Scientist: The target is Cmr5, a protein associated with the type III-B CRISPR module, from Anaerolineaceae. The site is a helical surface, and the binder is a nanobody, numbered sequentially rather than by an antibody scheme.

The target sequence is: MAETVTEQRSLEQKRASHAYNSILEAKQSNVKELKSVARDAPASIQSNGLGQTLAFWKSKDKNKEKEKRYWVIYNHLSSWLKDQRVFEGSDLLVWIATTASSLHYRQATAEALAYLNWYKRFAEAELPDSTKE

The starting nanobody is: QVQLQESGGGLVQAGGSLRLSCAASGSISDIEGMGWYRQAPGKQREFVAISLGDLIIYAGSVKGRFTISRDNAKNTVYLQMNSLEPEDTAVYYCNVIWQGRDYWGQGTQVTVSA

Predicted structure:
């Protein structure tokens, strides 16, 4: 007799939960101008690819207040993909550059987009608007 | 294809309550998520609440005052709005997530007077 497994969260629920908690963490830490990065992230991946988007984010200086937001979203996305065992090793961008097959890279890209769509939704709801152009 | 019917909006005094409903119909089954957004004049549409399976998430501005619930047999989502404030005045939109896509209702006006 199959016992119900309705208690298990769906992948969509897991994406939404992780993204929401990540946004609340950033809000509590007063990460400046994260909303703009979150809003642009899915489109950047669609236009430039996951690897180039991640490389851009990691090129920023995490010790500068206005650039910290890029490391924040990088770390949130990396945490999610690691939780889902999408990549191996300690660093997502290194894995993409040295290890990922083209199939695994496409899978990582699809999952990143699915996660970041939730991240964007919650950023729009919870984070303050940018006051700078 | 997917048809959404919202109801329950209206005019209410500050401190009052309203209950919104949204029924989804059409050739649909296994709706992943149902929720609510709102849009005040001159502002962007903002997230209010979503029920996604057993996961329920509220925007911080409504947490503790609003309660979302679903009746999956009727493909209907409800939003109980208590302790309403004038800043809750907006058009409230039903949102359905089905097969990875968002569907939107026509909206129902909620007006909270001082």
């Amino acid at each position: 007799m199959a016992e119900t497994v309705t208690e298990q969260r769906s992948l969509e629920q897991k994406r939404a939960s992780h993204a929401y908690n990540s946004i609340l963490e950033a809000k509590q830490s007063n990460v400046k101008e994260l909303k703009s990065v979150a809003r642009d992230a899915p489109a950047s991946i669609q236009s430039n690819g996951l690897g180039q988007t991640l490389a851009f984010w990691k090129s920023k200086d995490k010790n500068k207040e206005k650039e910290k937001r890029y490391w924040v979203i990088y770390n949130h996305l990396s945490s999610w993909l690691k939780d889902q065992r999408v990549f191996e090793g300690s660093d997502l961008l290194v894995w993409i550059a040295t290890t990922a097959s083209s199939l695994h890279y496409r899978q990582a890209t699809a999952e990143a987009l699915a996660y970041l769509n939730w991240y964007k939704r919650f950023a729009e709801a919870e984070l303050p608007d940018s006051t700078k152009e | 294809q997917v048809q959404l019917q919202e109801s329950g909006g209206g005019l209410v005094q500050a401190g009052g309550s309203l209950r919104l409903s949204c029924a989804a119909s059409g050739s649909i089954s296994d709706i992943e998520g149902m929720g609510w957004y709102r849009q005040a004049p001159g502002k962007q549409r903002e997230f209010v609440a979503i029920s996604l399976g057993d996961l329920i998430i509220y925007a911080g501005s409504v947490k503790g005052r609003f309660t979302i619930s679903r009746d999956n047999a009727k493909n209907t989502v409800y939003l109980q709005m208590n302790s309403l404030e004038p800043e809750d005045t907006a058009v409230y939109y039903c949102n359905v997530i089905w097969q990875g896509r968002d569907y939107w209702g026509q909206g129902t006006q909620v007006t909270v007077s001082a």

How do they meet?

Colleague: Every structure and outcome here is a computational prediction, not a measurement. In the binder's CDR2, I50, L52, L55 and I57 cover a patch that includes target Q13, A16, Y20, W118 and F122. Framework F47 rests against target F122 and A125. In CDR3, I97 meets target W118, and D102 forms a salt bridge with target R121. Each variant is compared with the reference, the best design so far.

Scientist: What happens with G53->P + L55->F + D102->H?

Colleague: The modelled interaction gets much weaker. Binder L55 lies against target Q13, A16 and S17, where phenylalanine may be too bulky. Proline restricts the CDR2 backbone, and histidine removes the negative charge facing target R121. The variant has no reliable placement, so these explanations are inferences.

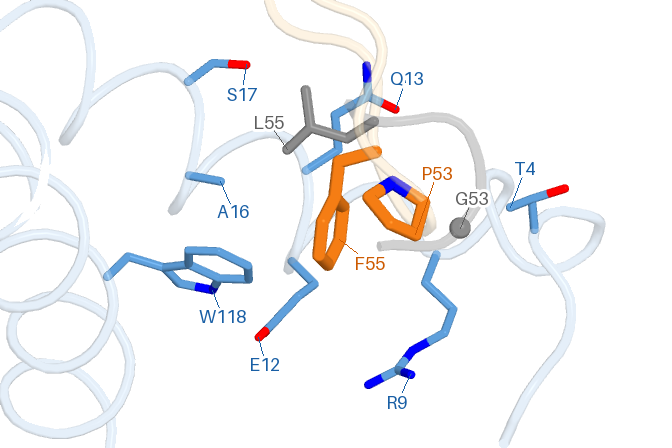
Binder L55->F and G53->P near target Q13, A16 and S17, with old side chains gray, new ones orange and target residues blue. Only one of the repeated predictions is pictured each time, with dashes for its possible hydrogen bonds; a bond that most other predictions lack is treated as absent in the text.

Scientist: And L52->N + Y58->I + A59->K + I97->K?

Colleague: That greatly weakens the modelled interaction. Binder L52 and I97 both contact target W118 in the reference. No dependable arrangement emerges, but an amide and a charged lysine would plausibly cover that aromatic ring less well.

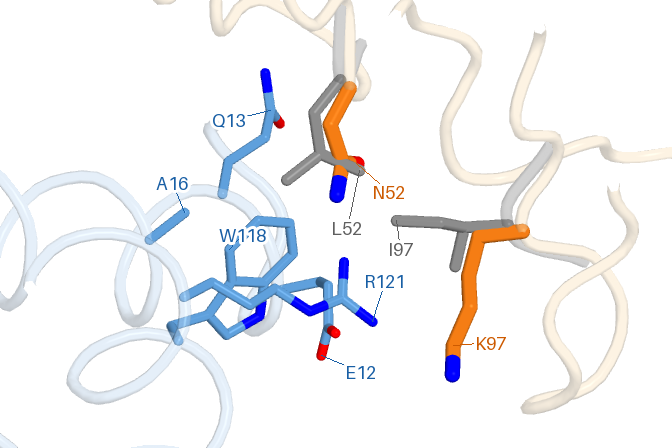
Binder L52->N and I97->K, overlaid on the reference pose near target E12 and W118.

Scientist: How does L52->S + L55->N + I57->N + D102->W fare?

Colleague: Its modelled interaction is far weaker, and its position is uncertain. The CDR2 side chains covering target A16, Y20, W118 and F122 turn polar, while tryptophan cannot keep the salt bridge to target R121. Either loss could matter.

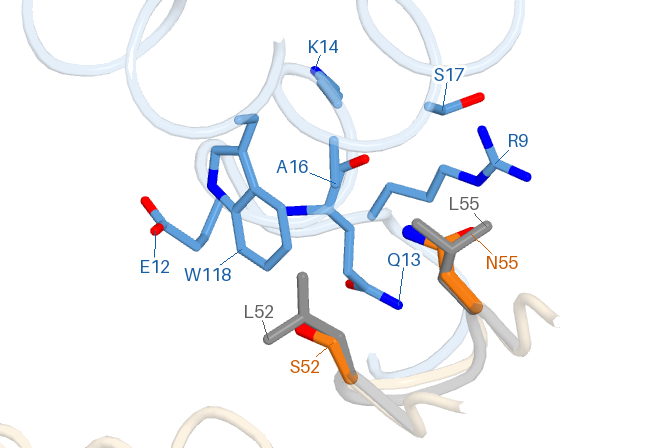
Binder L52->S and L55->N, overlaid on the reference pose near target Q13, A16 and W118.

Scientist: What about S29->T + A59->P + Q99->E?

Colleague: The modelled interaction gets stronger, and this becomes the reference. Binder A59 only grazes target E126, whereas P59 sits against A125 and E126. Binder Q44, E46 and I50 also gain contacts with target E124, A125 and F122, respectively. Proline's ring may add surface and steady the end of CDR2. Binder positions 29 and 99 make no lasting contact before or after, though they could contribute indirectly.

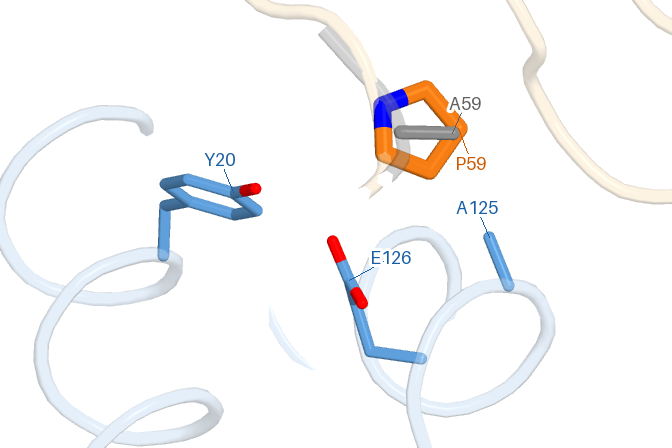
Binder A59->P beside target Y20, A125 and E126.

Scientist: What does G53->L + I57->E + Y58->F do?

Colleague: It makes the modelled interaction much weaker, with no trustworthy pose. Binder I57 lies against target Y20 and F122, an aromatic surface probably ill suited to glutamate's charge. Leucine in place of binder G53 may also crowd target Q13.

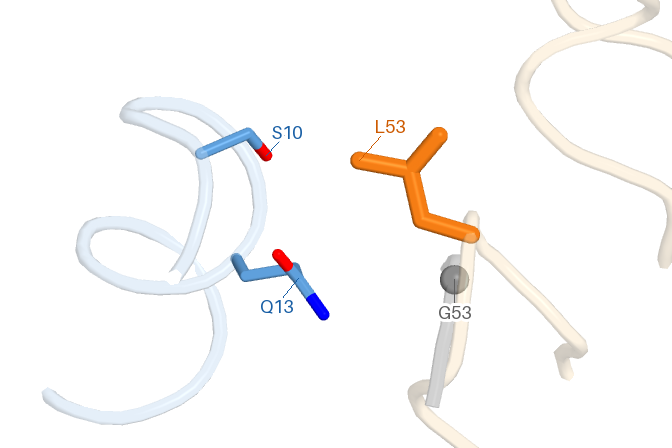
Binder G53->L, overlaid on the reference pose near target S10 and Q13.

Scientist: And L52->Y + D54->G + L55->P + Y58->F, all in CDR2?

Colleague: The modelled interaction weakens sharply. In the reference, binder L52, D54 and L55 converge on target Q13 through packing and hydrogen bonds. The new contacts are unresolved, but tyrosine adds bulk, and glycine and proline could reshape the turn.

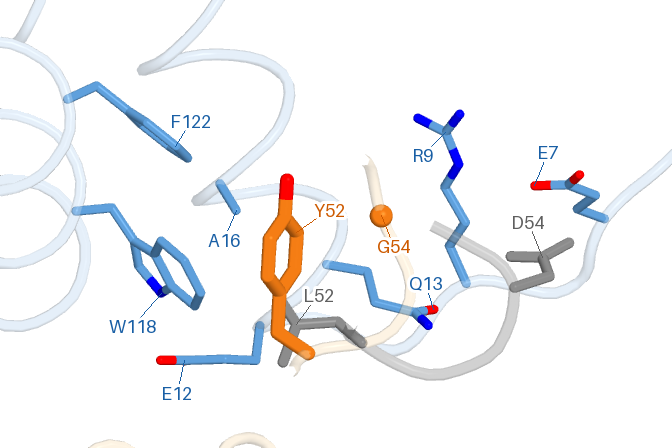
Binder L52->Y and D54->G near target E7, Q13 and W118.

Scientist: What comes of L52->Q + D54->R + N95->L?

Colleague: A far weaker modelled interaction, without a settled placement. Binder D54 sits near target E7, so reversing its charge might relieve repulsion, but it also hydrogen-bonds to target Q13. Meanwhile, glutamine puts a polar group where binder L52 meets target W118. Binder N95 only skims target R121, so its part is unclear.

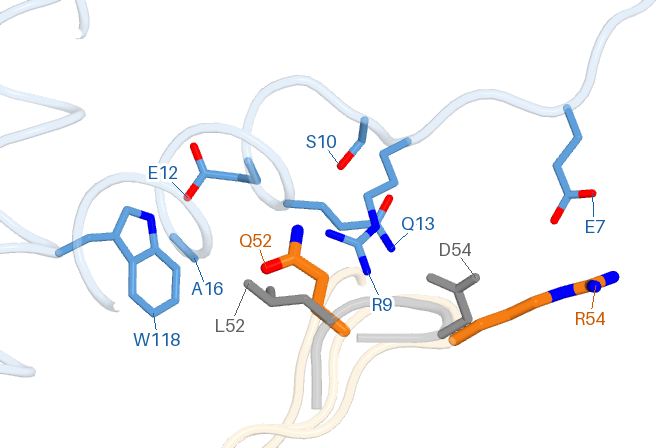
Binder L52->Q and D54->R, overlaid on the reference pose near target E7, Q13 and W118.

Scientist: How about E32->S + P59->A + I97->L + R101->K?

Colleague: The modelled interaction gets weaker. Back as alanine, binder position 59 only brushes target A125 and E126, and framework packing against target R121, E124 and A125 is lost, although binder Q44 gains a hydrogen bond to target R39. Binder L97 meets target E12 instead of W118, while positions 32 and 101 still lack steady contacts. This supports a role for proline without isolating it.

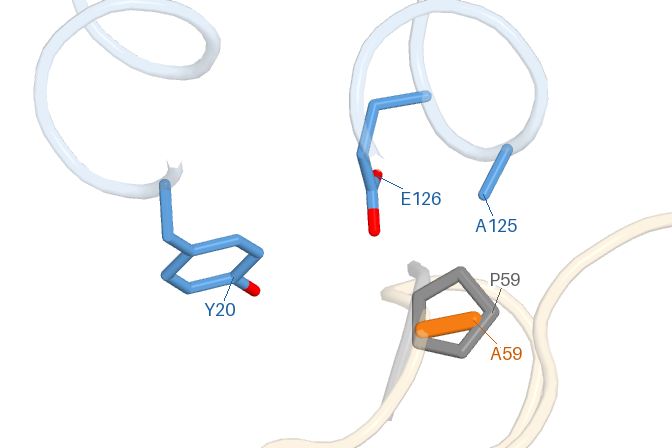
Binder P59->A beside target Y20, A125 and E126.

Scientist: What follows from G53->Y + D54->Y + P59->F + D102->E?

Colleague: The modelled interaction is much weaker, and no clear pose emerges. Large rings replace compact CDR2 residues near target Q13 and A125, possibly crowding both areas. Glutamate keeps the charge facing target R121, but its extra length could alter that salt bridge.

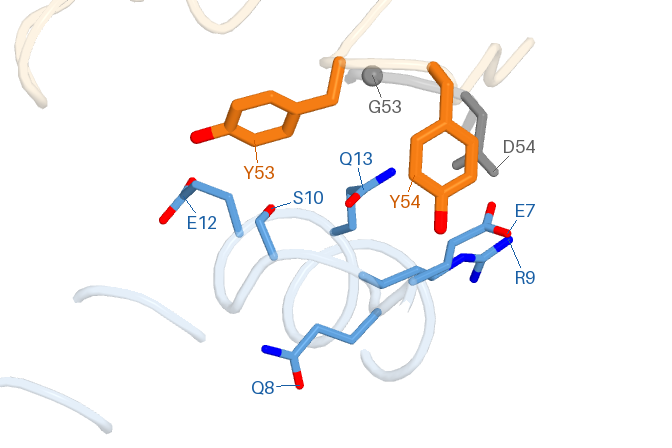
Binder D54->Y and G53->Y, overlaid on the reference pose near target E7 and Q13.

Scientist: And I31->F + E32->T + M34->V + I97->L?

Colleague: The modelled interaction becomes much stronger, making this the reference. CDR1 now engages: binder T32 nestles against target Q8, R9 and E12, and binder T29, F31 and T32 form backbone hydrogen bonds with target R9. Replacing glutamate with a short, neutral side chain may let the loop approach the acidic target E12.

Binder V34, like the methionine before it, has no steady contact, and position 97 shifts from target W118 to E12. The backbone bond to target Q13 passes from binder L52 to D54, which is no longer close to target E7. No single replacement can take the credit.

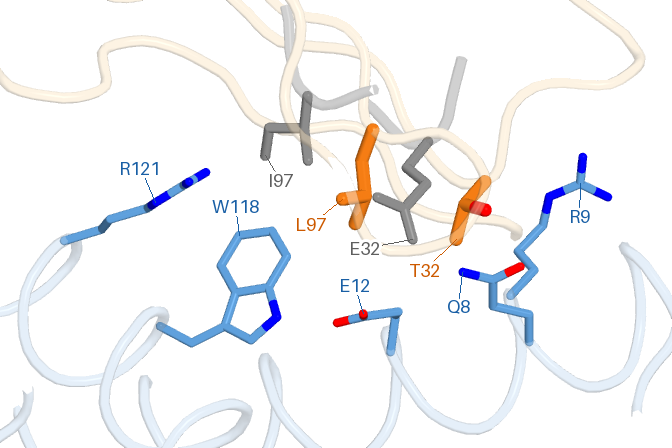
Binder E32->T and I97->L near target Q8, R9, E12 and W118.

Scientist: Where does G53->R + G100->P + D102->S lead?

Colleague: To a much weaker modelled interaction, with uncertain geometry. Serine gives up the salt bridge to target R121, and arginine brings bulk and positive charge near target R9. Binder G100 has no stable contact, though proline there could bend CDR3.

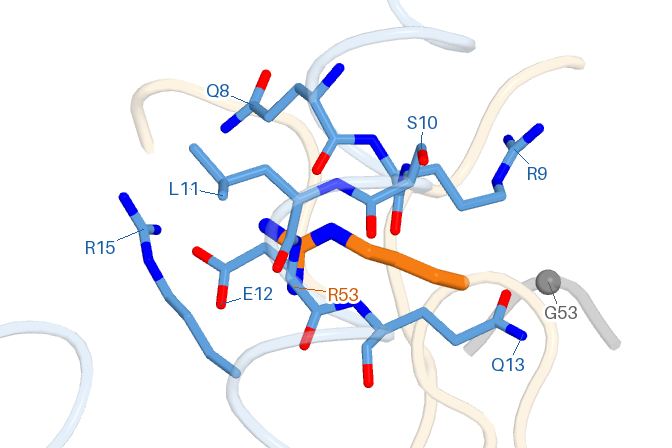
Binder G53->R, overlaid on the reference pose near target R9, E12 and Q13.

Scientist: What about D54->G + L55->V + I57->V + P59->T?

Colleague: The modelled interaction weakens greatly. Binder L55 reaches target Q13, A16 and S17, and I57 reaches target Y20 and F122. Valine is still hydrophobic but may fall short, while adding glycine and removing proline could loosen CDR2. There is no reliable pose to confirm either idea.

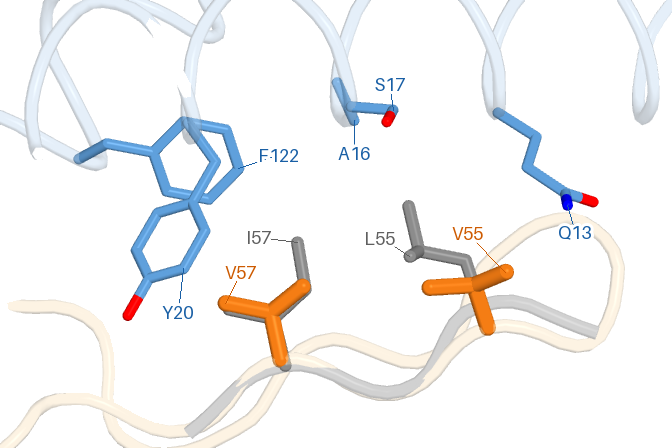
Binder L55->V and I57->V, overlaid on the reference pose near target A16, Y20 and F122.

Scientist: How does D30->P + Y58->F + P59->L + G100->S compare?

Colleague: It gives a far weaker modelled interaction and cannot be placed with confidence. Binder Y58 bonds to target Y20 through the backbone, which phenylalanine could preserve. Losing the proline against target A125, or adding one to CDR1, may matter, but the contacts do not settle it.

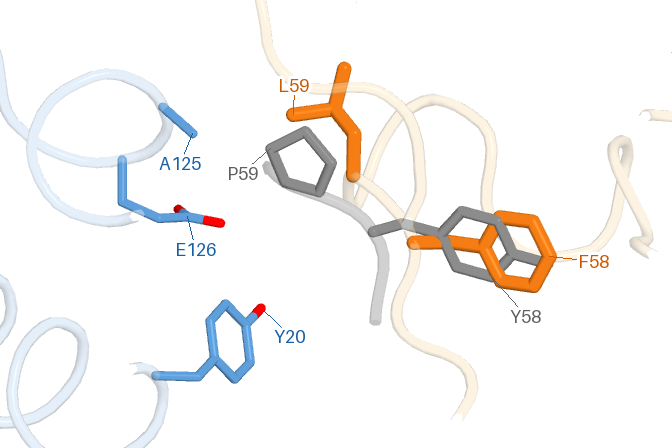
Binder P59->L and Y58->F beside target Y20, A125 and E126.

Scientist: And T32->S + V34->M + P59->A?

Colleague: Here the modelled interaction gets much weaker. Binder S32 has no steady contact, and CDR1's backbone bonds to target R9 disappear, suggesting that threonine's methyl group helps seat the loop. Binder M34 has no steady contact either, A59 only grazes target A125 and E126, and binder Q44 leaves target E124. Regained hydrogen bonds to target Q13 do not compensate.

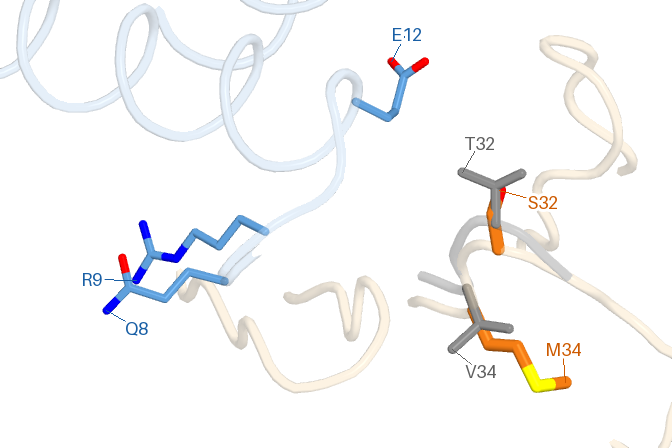
Binder T32->S and V34->M with target Q8, R9 and E12.

Scientist: What happens with D30->M + F31->D + L52->H + P59->H?

Colleague: The modelled interaction ends up far weaker, with no dependable arrangement. Polar histidines replace binder L52, against target E12, Q13 and W118, and P59, against target A125. Aspartate might seem suited to target R9, but binder F31 bonds to it through the backbone, so a side-chain charge need not help.

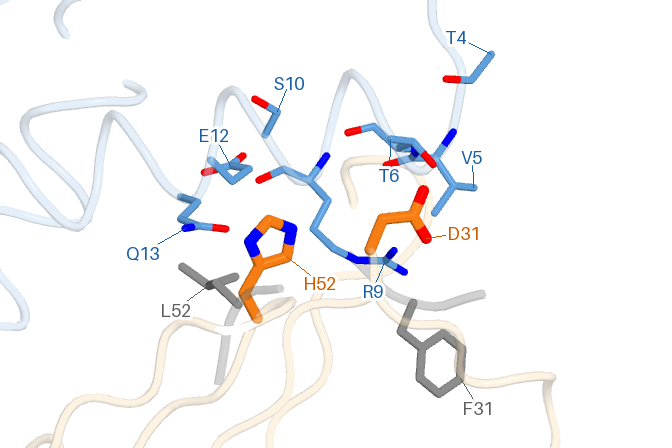
Binder L52->H and F31->D, overlaid on the reference pose near target R9, E12 and Q13.

Scientist: What does D30->L + L52->H + I57->Y + D102->L give?

Colleague: A much weaker modelled interaction, whose geometry is unresolved. Leucine cannot pair with the charge of target R121, and rings at binder positions 52 and 57 may fit poorly where branched side chains meet target W118, Y20 and F122.

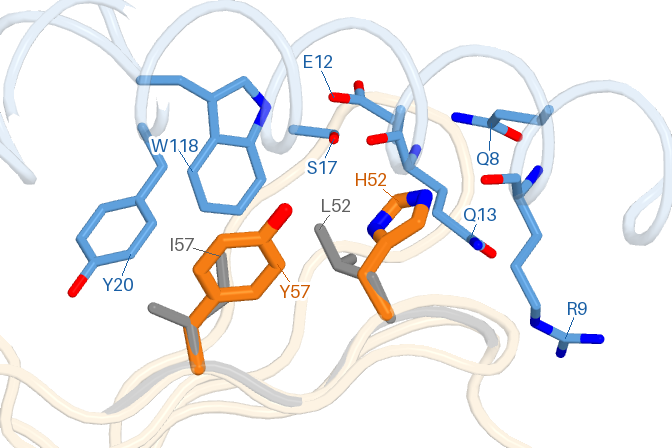
Binder I57->Y and L52->H, overlaid on the reference pose near target Q13, Y20 and W118.

Scientist: How about T32->S + D54->G + N95->S + L97->F?

Colleague: The modelled interaction weakens substantially. Binder F97 reaches both target E12 and W118, but S32 disengages and CDR1 loses its bonds to target R9. The backbone bond to target Q13 moves from binder position 54 to L52. Binder L55 leaves target A16, and S95 loses a faint contact with target R121. Whatever the new ring adds appears to be outweighed.

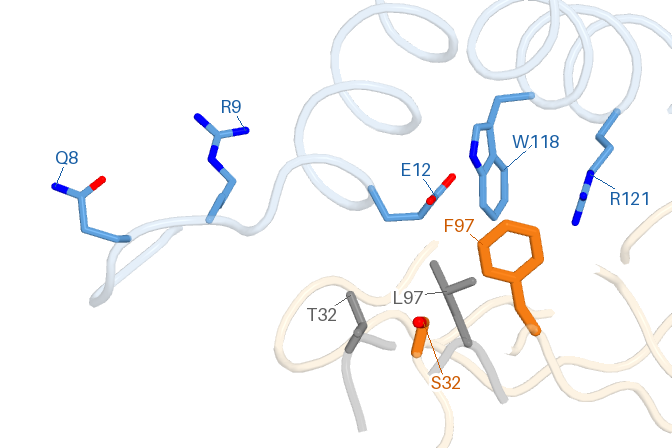
Binder L97->F and T32->S near target R9, E12 and W118.

Scientist: And F31->Y + T32->S + L52->I + D54->E?

Colleague: The modelled interaction is weaker. Binder Y31, I52 and E54 keep their predecessors' contacts, and Q44 gains one with target R39. However, binder S32 only brushes target Q8, R9 and E12 and loses its backbone bond. That makes serine the likeliest cause, though it never appears alone.

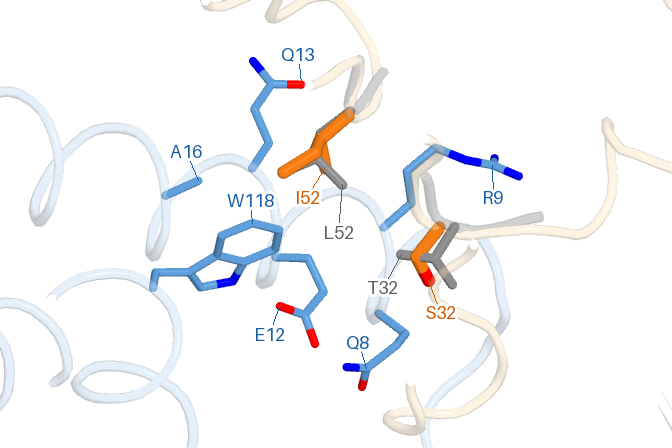
Binder L52->I and T32->S near target R9, E12, Q13 and W118.

Scientist: Which design is best overall?

Colleague: The one carrying S29->T + I31->F + E32->T + M34->V + A59->P + I97->L + Q99->E. Its modelled interaction is far stronger than the starting nanobody's, and its interface is confidently predicted.

Its sequence is: QVQLQESGGGLVQAGGSLRLSCAASGSITDFTGVGWYRQAPGKQREFVAISLGDLIIYPGSVKGRFTISRDNAKNTVYLQMNSLEPEDTAVYYCNVLWEGRDYWGQGTQVTVSA

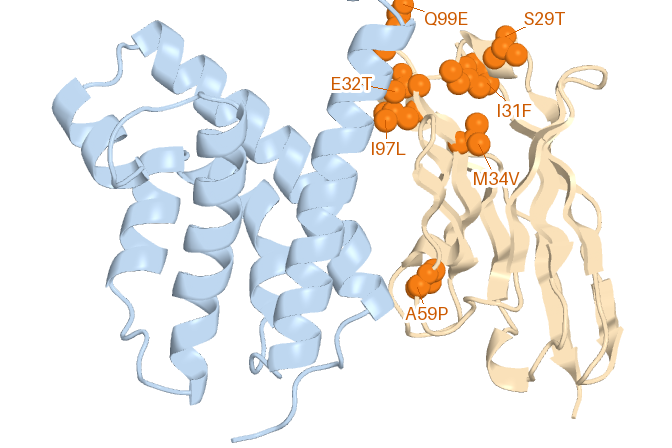
The whole final complex, with the target pale blue, the binder pale orange and side chains that differ from the start as orange spheres.

Scientist: What does this target want from a binder?

Colleague: The predictions favor branched hydrophobic side chains at binder I50, L52, L55 and I57, with aromatic F47, over target A16, Y20, W118 and F122. On one flank, they favor threonine at binder position 32, with CDR1 backbone bonds to target R9 and binder L97 beside target E12. On the other, they favor binder P59 against target A125, and Y37 and acidic D102 engaging target R121.

They disfavor polar or charged replacements in the hydrophobic CDR2 patch, bulk at binder G53, serine at 32, and giving up P59 or D102. Because every variant combines replacements, each of these preferences remains an inference.